Mutating a nanobody against a Clostridia HTH dtxR-type domain-containing protein

Target, an HTH dtxR-type domain-containing protein from Clostridia: MEKCINEQAKQLTPSAIKYLMATAQLCSAGEGARCVDVAARLNVSKPSAHAMIQNLCSLGLATKKRYGIVRLTPEGEAQAKLCEACYAPLYERMHAALALDEELCRSVALNVLSQSYERIDELAESLNTENTAYPMKEMYSL

Starting nanobody, numbered sequentially along its chain: QVQLVESGGGLVQVGGSLRLSCVVSGSTISGYPMGWYRQAPGKRREMVADISILFGTLYAGSVKGRFTISRDNAKKTSYLQMNNVKPEDTGVYYCRLPAGGDYWGQGTQVTVSS

Predicted starting complex, target first:
Amino acid sequence: MEKCINEQAKQLTPSAIKYLMATAQLCSAGEGARCVDVAARLNVSKPSAHAMIQNLCSLGLATKKRYGIVRLTPEGEAQAKLCEACYAPLYERMHAALALDEELCRSVALNVLSQSYERIDELAESLNTENTAYPMKEMYSL
Amino acid sequence: QVQLVESGGGLVQVGGSLRLSCVVSGSTISGYPMGWYRQAPGKRREMVADISILFGTLYAGSVKGRFTISRDNAKKTSYLQMNNVKPEDTGVYYCRLPAGGDYWGQGTQVTVSS
């Protein structure tokens, strides 16, 4: 049987990407994240957050602990970092180049990331290939 | 190199106001979330406020309605307006920029005196 399954080829919906990123942000502030906190962060119902967190778990990106605690798996953390590396520069370039309002820029950037997800490593590299290394700015003489 | 520098901390009387600033150098802040955290002696660092293009603003329950986070992308600056301060607001306040790496400022002390 042909091996077509590739962890990097998984496709995430815009909603799943939002949940992954929100969970990563909440987890990095402390222990794990509670499902209720993820729901509050995203302004969604508790059942909706629970359902999407279950989906992240089924994709191998998160694990549920007792008392509604959620943690990202090592793969979930890696993918969240790739999403973060892509989303901000996508948003910034679209906002600067296309004169779209902020709401549309947010939506378009998220959809581009979702539709390019199978090639997210390439996208992250392309968006951050600038000689200046986008977040580092090591060009300055010391 | 990305650096975050907080300012505006100091001594403030209960019920008073204080405005903290965080200037970022070495990176744009446009598109990235920014946050303010605080740590009182003997306690864990806790989130105070966060501002995100994707997720909007979020406040800790203990400061909601009293503190306001804002940003000026052109000045690469985040602000935390602290109104009606209470003794429990005493602590070291840190700003955070999770762009690329996870960057934190050095912290600025806020002390609320009765």

All structures and outcomes described here were predicted by computation, and none was measured in an experiment.

1. The first step was Y32R + F55L. In the binder, Tyr32 of CDR1 rested on target Ala88, while Phe55 of CDR2 lay against target Lys18, Met21, Ala22, Arg41 and Leu42, with a backbone hydrogen bond to Arg41. The pair scored about level with the starting design and was not kept. Arg32 still met Ala88, and Leu55 retained the backbone bond but lost Met21 and Leu42. The binder shifted, adding a bond from its Gly56 backbone to Arg41 that may have offset the lost packing.

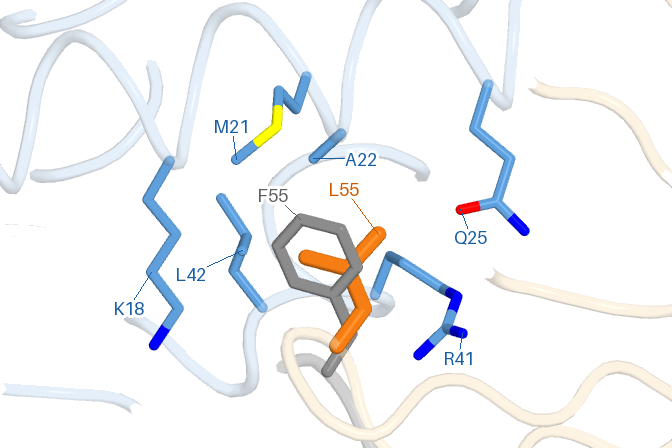
F55L, with the old side chain in gray, the new one in orange, and target Lys18, Met21, Ala22, Gln25, Arg41 and Leu42 in blue. Each close-up shows one of several predicted models, with close polar atoms joined by dashes; only those that persist from model to model count as bonds in the text.

2. L54Y + L58Q replaced two CDR2 leucines: Leu54, which contacted target Lys18, Met21 and Tyr87, and Leu58, which leaned on target Arg41. The result scored below the starting design. The binder could not be placed reliably, so its new contacts were unknown. More polar side chains may have suited these packing sites poorly, though neither mutation was tested alone.

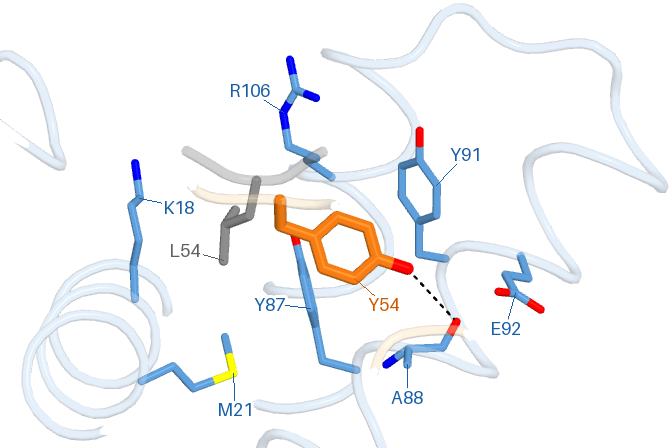
L54Y among target residues including Lys18, Met21, Tyr87 and Tyr91.

3. In I53D + L54A, binder Leu54 changed together with Ile53, which sat against target Tyr91 and Arg106. This step was computed to be unfavorable and gave no dependable model of the complex. An aspartate might in principle pair with Arg106, but the loss of hydrophobic bulk at adjacent positions plausibly mattered more.

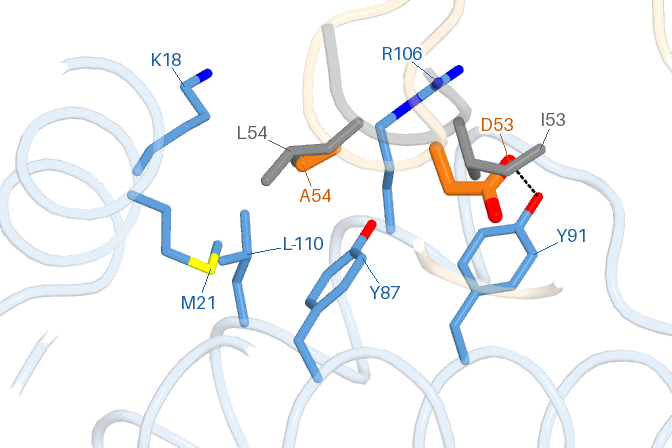
I53D + L54A with target Lys18, Met21, Tyr87, Tyr91, Arg106 and Leu110.

4. Y32R was next made alone, removing the binder ring that lay on target Ala88. It scored below the starting design, and the binder's position was uncertain. The same mutation had been tolerated alongside F55L, which suggested that its effect depended on the rest of the interface.

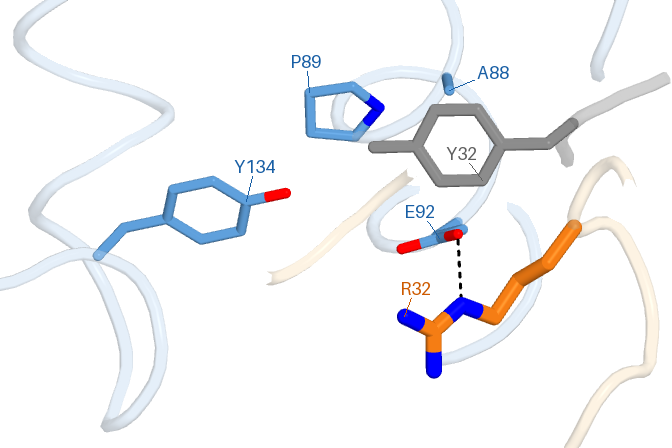
Y32R beside target Ala88, Pro89, Glu92 and Tyr134.

5. D50E + L54T altered binder Asp50, which formed a hydrogen bond with target Gln25 and a salt bridge with Arg41, and binder Leu54, the neighbor of target Lys18, Met21 and Tyr87. The combination was computed to be unfavorable, with no trustworthy arrangement to inspect. Glutamate's extra length could have disturbed the polar contacts, or threonine could have been too small and polar to replace leucine.

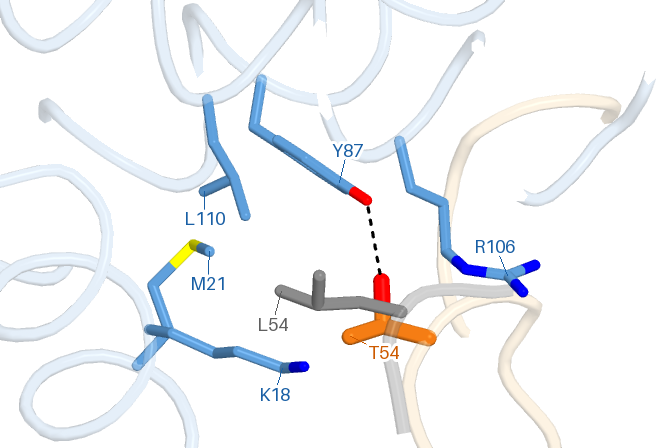
L54T with target Lys18, Met21, Tyr87, Arg106 and Leu110.

6. G31L + G100S gave side chains to two binder glycines. Gly31 in CDR1 grazed target Ala88 and Tyr91, and Gly100 in CDR3 had no lasting contact. The design scored about the same as the start, which remained the best design so far. Leu31 lay against target Glu92, Ser100 brushed Ala85, and binder Ile53 gained contact with Tyr87. These added contacts brought no clear advantage.

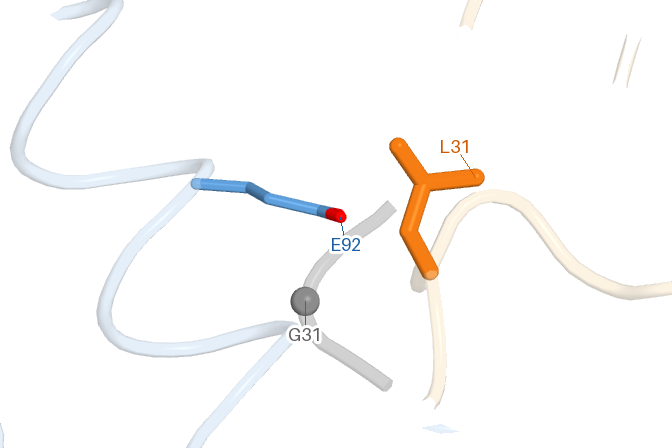
G31L near target Glu92, with the old binder superimposed on the new pose.

7. F55W + G56L enlarged binder Phe55, seated among target Lys18, Met21, Ala22, Arg41 and Leu42, and binder Gly56, which only skimmed Arg41. This design scored far below the start and could not be positioned with confidence. Crowding near Arg41 was a reasonable explanation, although the share of each mutation was unknown.

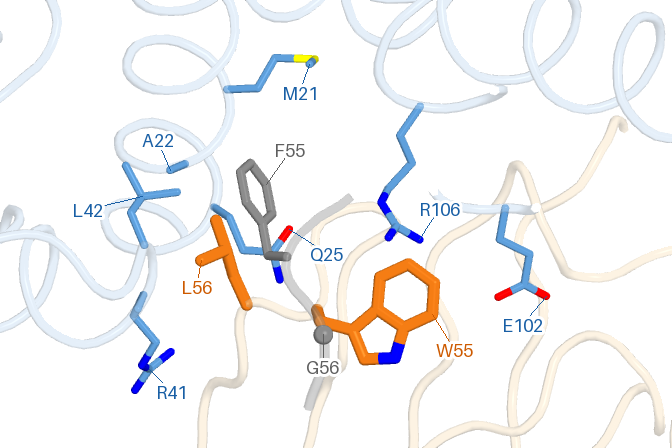
F55W + G56L among target residues including Met21, Ala22, Gln25, Arg41 and Leu42.

8. S30D + G31W changed CDR1, where Ser30 lightly touched target Glu92 and Gly31 made glancing contact with Ala88 and Tyr91. The pair was computed to be unfavorable relative to the start. No reliable complex emerged, so repulsion between Asp30 and Glu92, or a poor fit of the large tryptophan, remained conjecture.

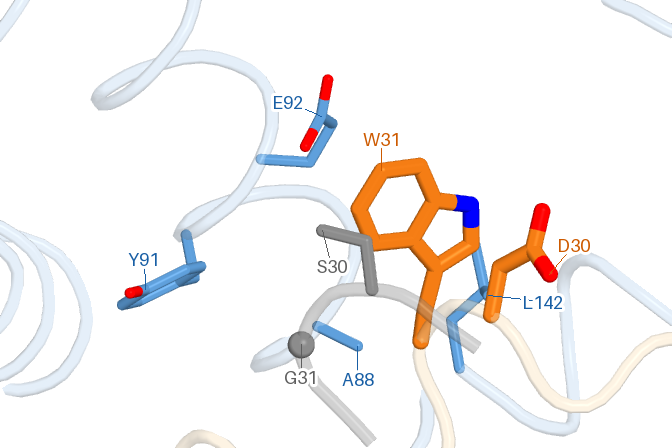
S30D + G31W with target Ala88, Tyr91, Glu92 and Leu142.

9. S27R + G56A combined a mutation at CDR1 Ser27, which had no stable partner on the target, with one at CDR2 Gly56, at the edge of target Arg41. The variant scored below the starting design, and its placement was unresolved. The loop may have needed glycine's backbone freedom, but this step could not separate that from the effect of the added charge.

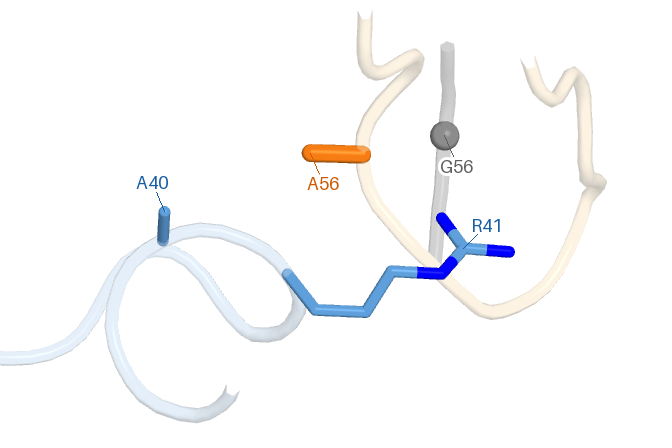
G56A beside target Ala40 and Arg41.

10. F55M changed only the binder ring lying among target Lys18, Met21, Ala22, Arg41 and Leu42. The mutation was computed to be unfavorable and left no dependable contacts to read. Methionine is also hydrophobic, so the site probably responded to shape as well, with a flexible chain substituting poorly for a flat, rigid ring.

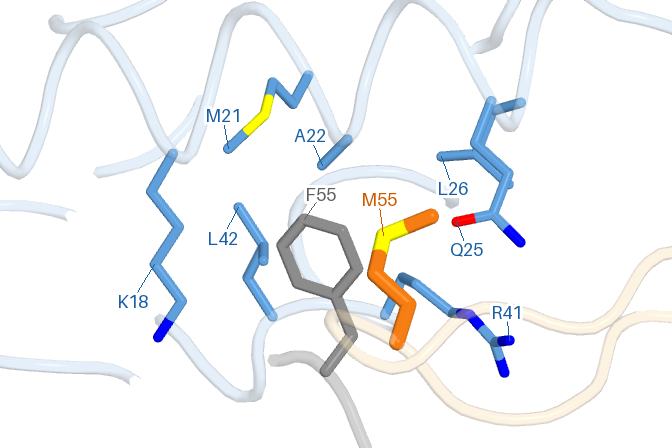
F55M among target residues including Lys18, Met21, Ala22, Arg41 and Leu42.

11. With Y32K, lysine replaced the binder tyrosine resting on target Ala88. The design scored below the start and had no well-defined placement. As with Y32R alone, a long, positively charged side chain seemed a poor match for this small nonpolar patch, at least while binder Phe55 was present.

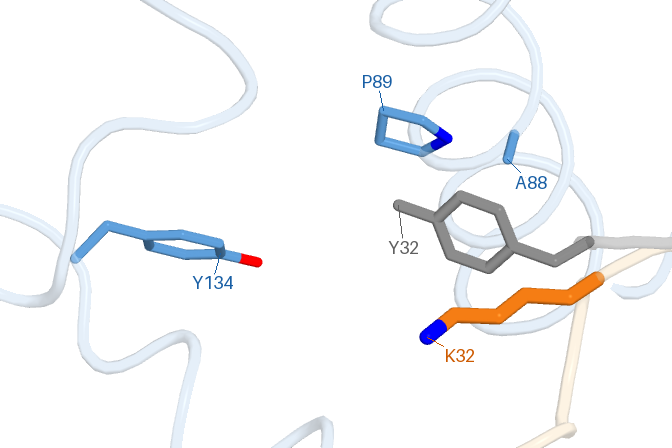
Y32K beside target Ala88, Pro89 and Tyr134.

12. Y32G removed altogether the binder side chain that covered target Ala88. It scored roughly even with the start and was not carried forward. Gly32 scarcely reached Ala88, and the binder moved, so that its Ile53 gained target Tyr87 while its Phe55 stopped packing against Arg41. The tyrosine ring thus appeared dispensable here, and its loss alone could not explain steps 4 and 11.

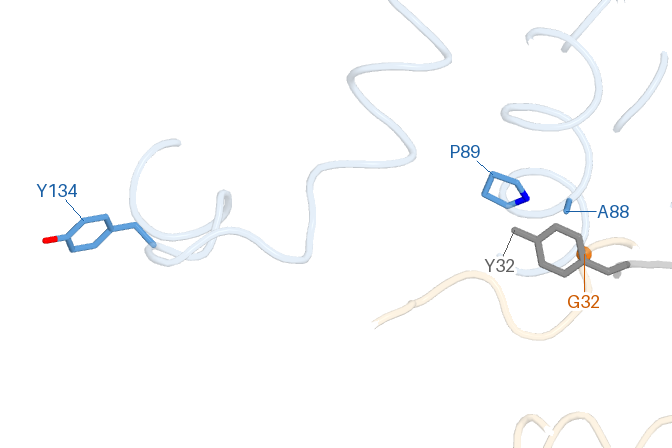
Y32G beside target Ala88, Pro89 and Tyr134.

13. I53V trimmed one carbon from the CDR2 residue lying against target Tyr91 and Arg106. It scored above the start and became the best design so far. Val53 kept both partners, and the binder settled differently, with its Gly56 backbone hydrogen bonding to target Arg41. The smaller, still hydrophobic side chain may have let the loop seat better. The new bond was probably not the whole reason, since it had also appeared in step 1.

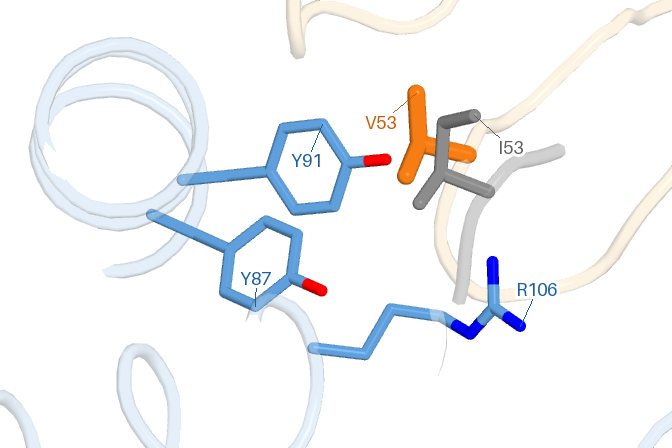
I53V with target Tyr87, Tyr91 and Arg106.

14. P33R was added to the I53V design, at a CDR1 proline with no persistent target contact. The mutation was computed to be favorable and was kept. Arg33 lay along target Gln25 and formed a salt bridge with Glu84. As the binder shifted, its Phe55 also reached Gln25, while its Leu54 lost Lys18. The gain likely came from giving an unused position a side chain long enough to reach an opposite charge, though removing proline could also have relaxed the loop.

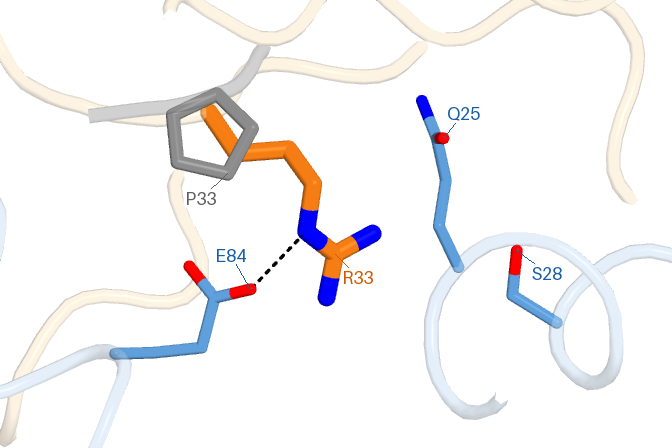
P33R with target Gln25, Ser28 and Glu84.

15. G100L + G101R was made on the I53V + P33R design. In CDR3, Gly100 only brushed target Ala85, and Gly101 made no consistent contact. The pair scored above that design and was carried forward. Leu100 packed against target Ala85 and Asn128 and made a backbone hydrogen bond to Lys81, whereas Arg101 found no steady partner. The contacts pointed to leucine extending the interface, but neither mutation was isolated.

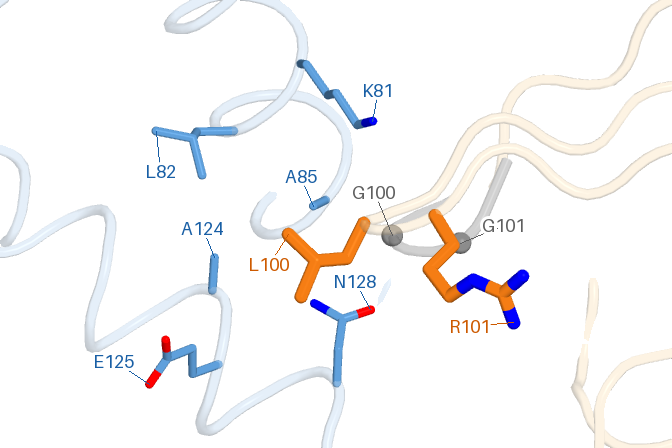
G100L + G101R with target residues including Lys81, Leu82, Ala85 and Asn128.

16. A99W replaced a CDR3 alanine that lightly touched target Lys81 and Ala85. Against the best design so far, it was computed to be unfavorable. Trp99 merely grazed target Lys81 and Asn131. Binder Arg33 gained a hydrogen bond to Ser28 and packing against Glu84, but binder Thr28 and Ser30 lost their hydrogen bonds to target Glu92, with Ser30 now simply resting against it. The bulky ring apparently disturbed CDR1 while adding little of its own.

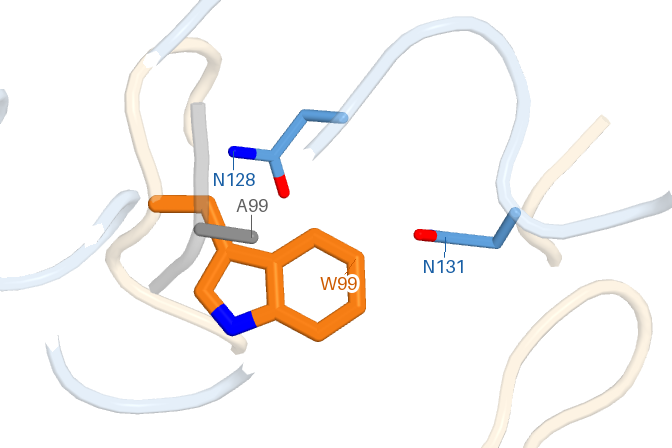
A99W near target Asn128 and Asn131.

17. G56A was made alone on the design from step 15, in which binder Gly56 had faint contact with target Gln25 and Arg41. It scored below that design. The Ala56 backbone bonded to Arg41, but the binder's Phe55 backbone no longer did. Binder Val53 traded packing against Arg106 for a backbone hydrogen bond to it, and binder Leu54 gained Lys18 but lost Met21. One methyl group seemed enough to reseat CDR2, consistent with the other steps that had replaced this glycine.

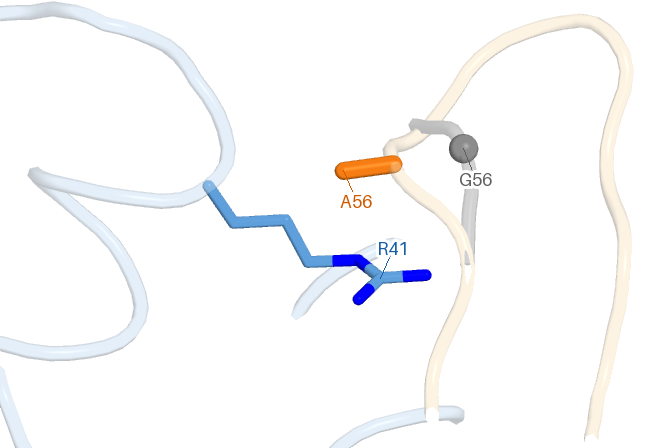
G56A beside target Arg41.

The best design overall came from step 15 and carried I53V + P33R + G100L + G101R. It scored far above the starting design, and its interface was predicted with confidence.

Final nanobody: QVQLVESGGGLVQVGGSLRLSCVVSGSTISGYRMGWYRQAPGKRREMVADISVLFGTLYAGSVKGRFTISRDNAKKTSYLQMNNVKPEDTGVYYCRLPALRDYWGQGTQVTVSS

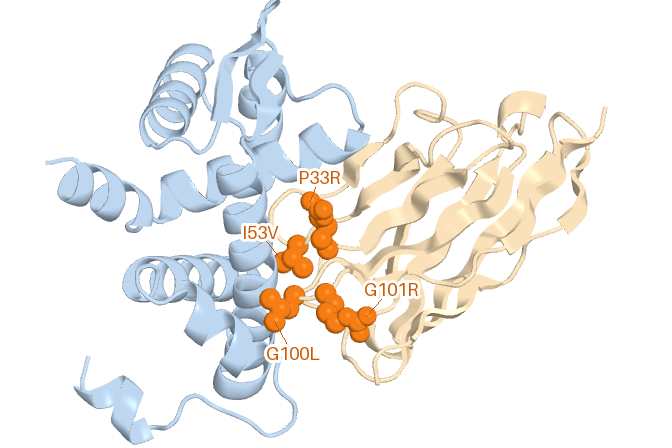
The whole final complex, with the target in pale blue, the binder in pale orange, and the side chains that differ from the start as orange spheres.

For this target, the predictions favored a closely fitted hydrophobic CDR2. They preferred a small, branched valine at binder position 53, against target Tyr91 and Arg106. Binder Leu54 lay against target Met21, Tyr87, Arg106 and Leu110, and the ring of binder Phe55 sat among Lys18, Met21, Ala22, Gln25, Arg41 and Leu42. Glycine suited position 56, and binder Leu58 covered target Gln25, Leu26 and Arg41. Polar contacts framed this patch: the backbones of binder Phe55 and Thr57 bonded to target Arg41, and binder Asp50 bonded to Gln25.

Around that core, the predictions favored a long, positive side chain at binder position 33 to meet target Glu84. Small CDR1 residues, Thr28, Ser30 and Gly31, supplied hydrogen bonds to target Glu92. Binder Tyr32 lay over Ala88, Pro89 and Glu92, and framework Met47 touched target Ala29. In CDR3, Leu100 and Arg101 were favored as a pair, with the leucine making the contacts to target Lys81, Ala85 and Asn128.

The predictions argued against alanine at binder position 56, methionine at 55, tryptophan at 99, and a positive charge introduced alone at 32. They also disfavored smaller or more polar replacements for Leu54, aspartate at 53, and extra bulk across 55 and 56, although that evidence came only from paired mutations.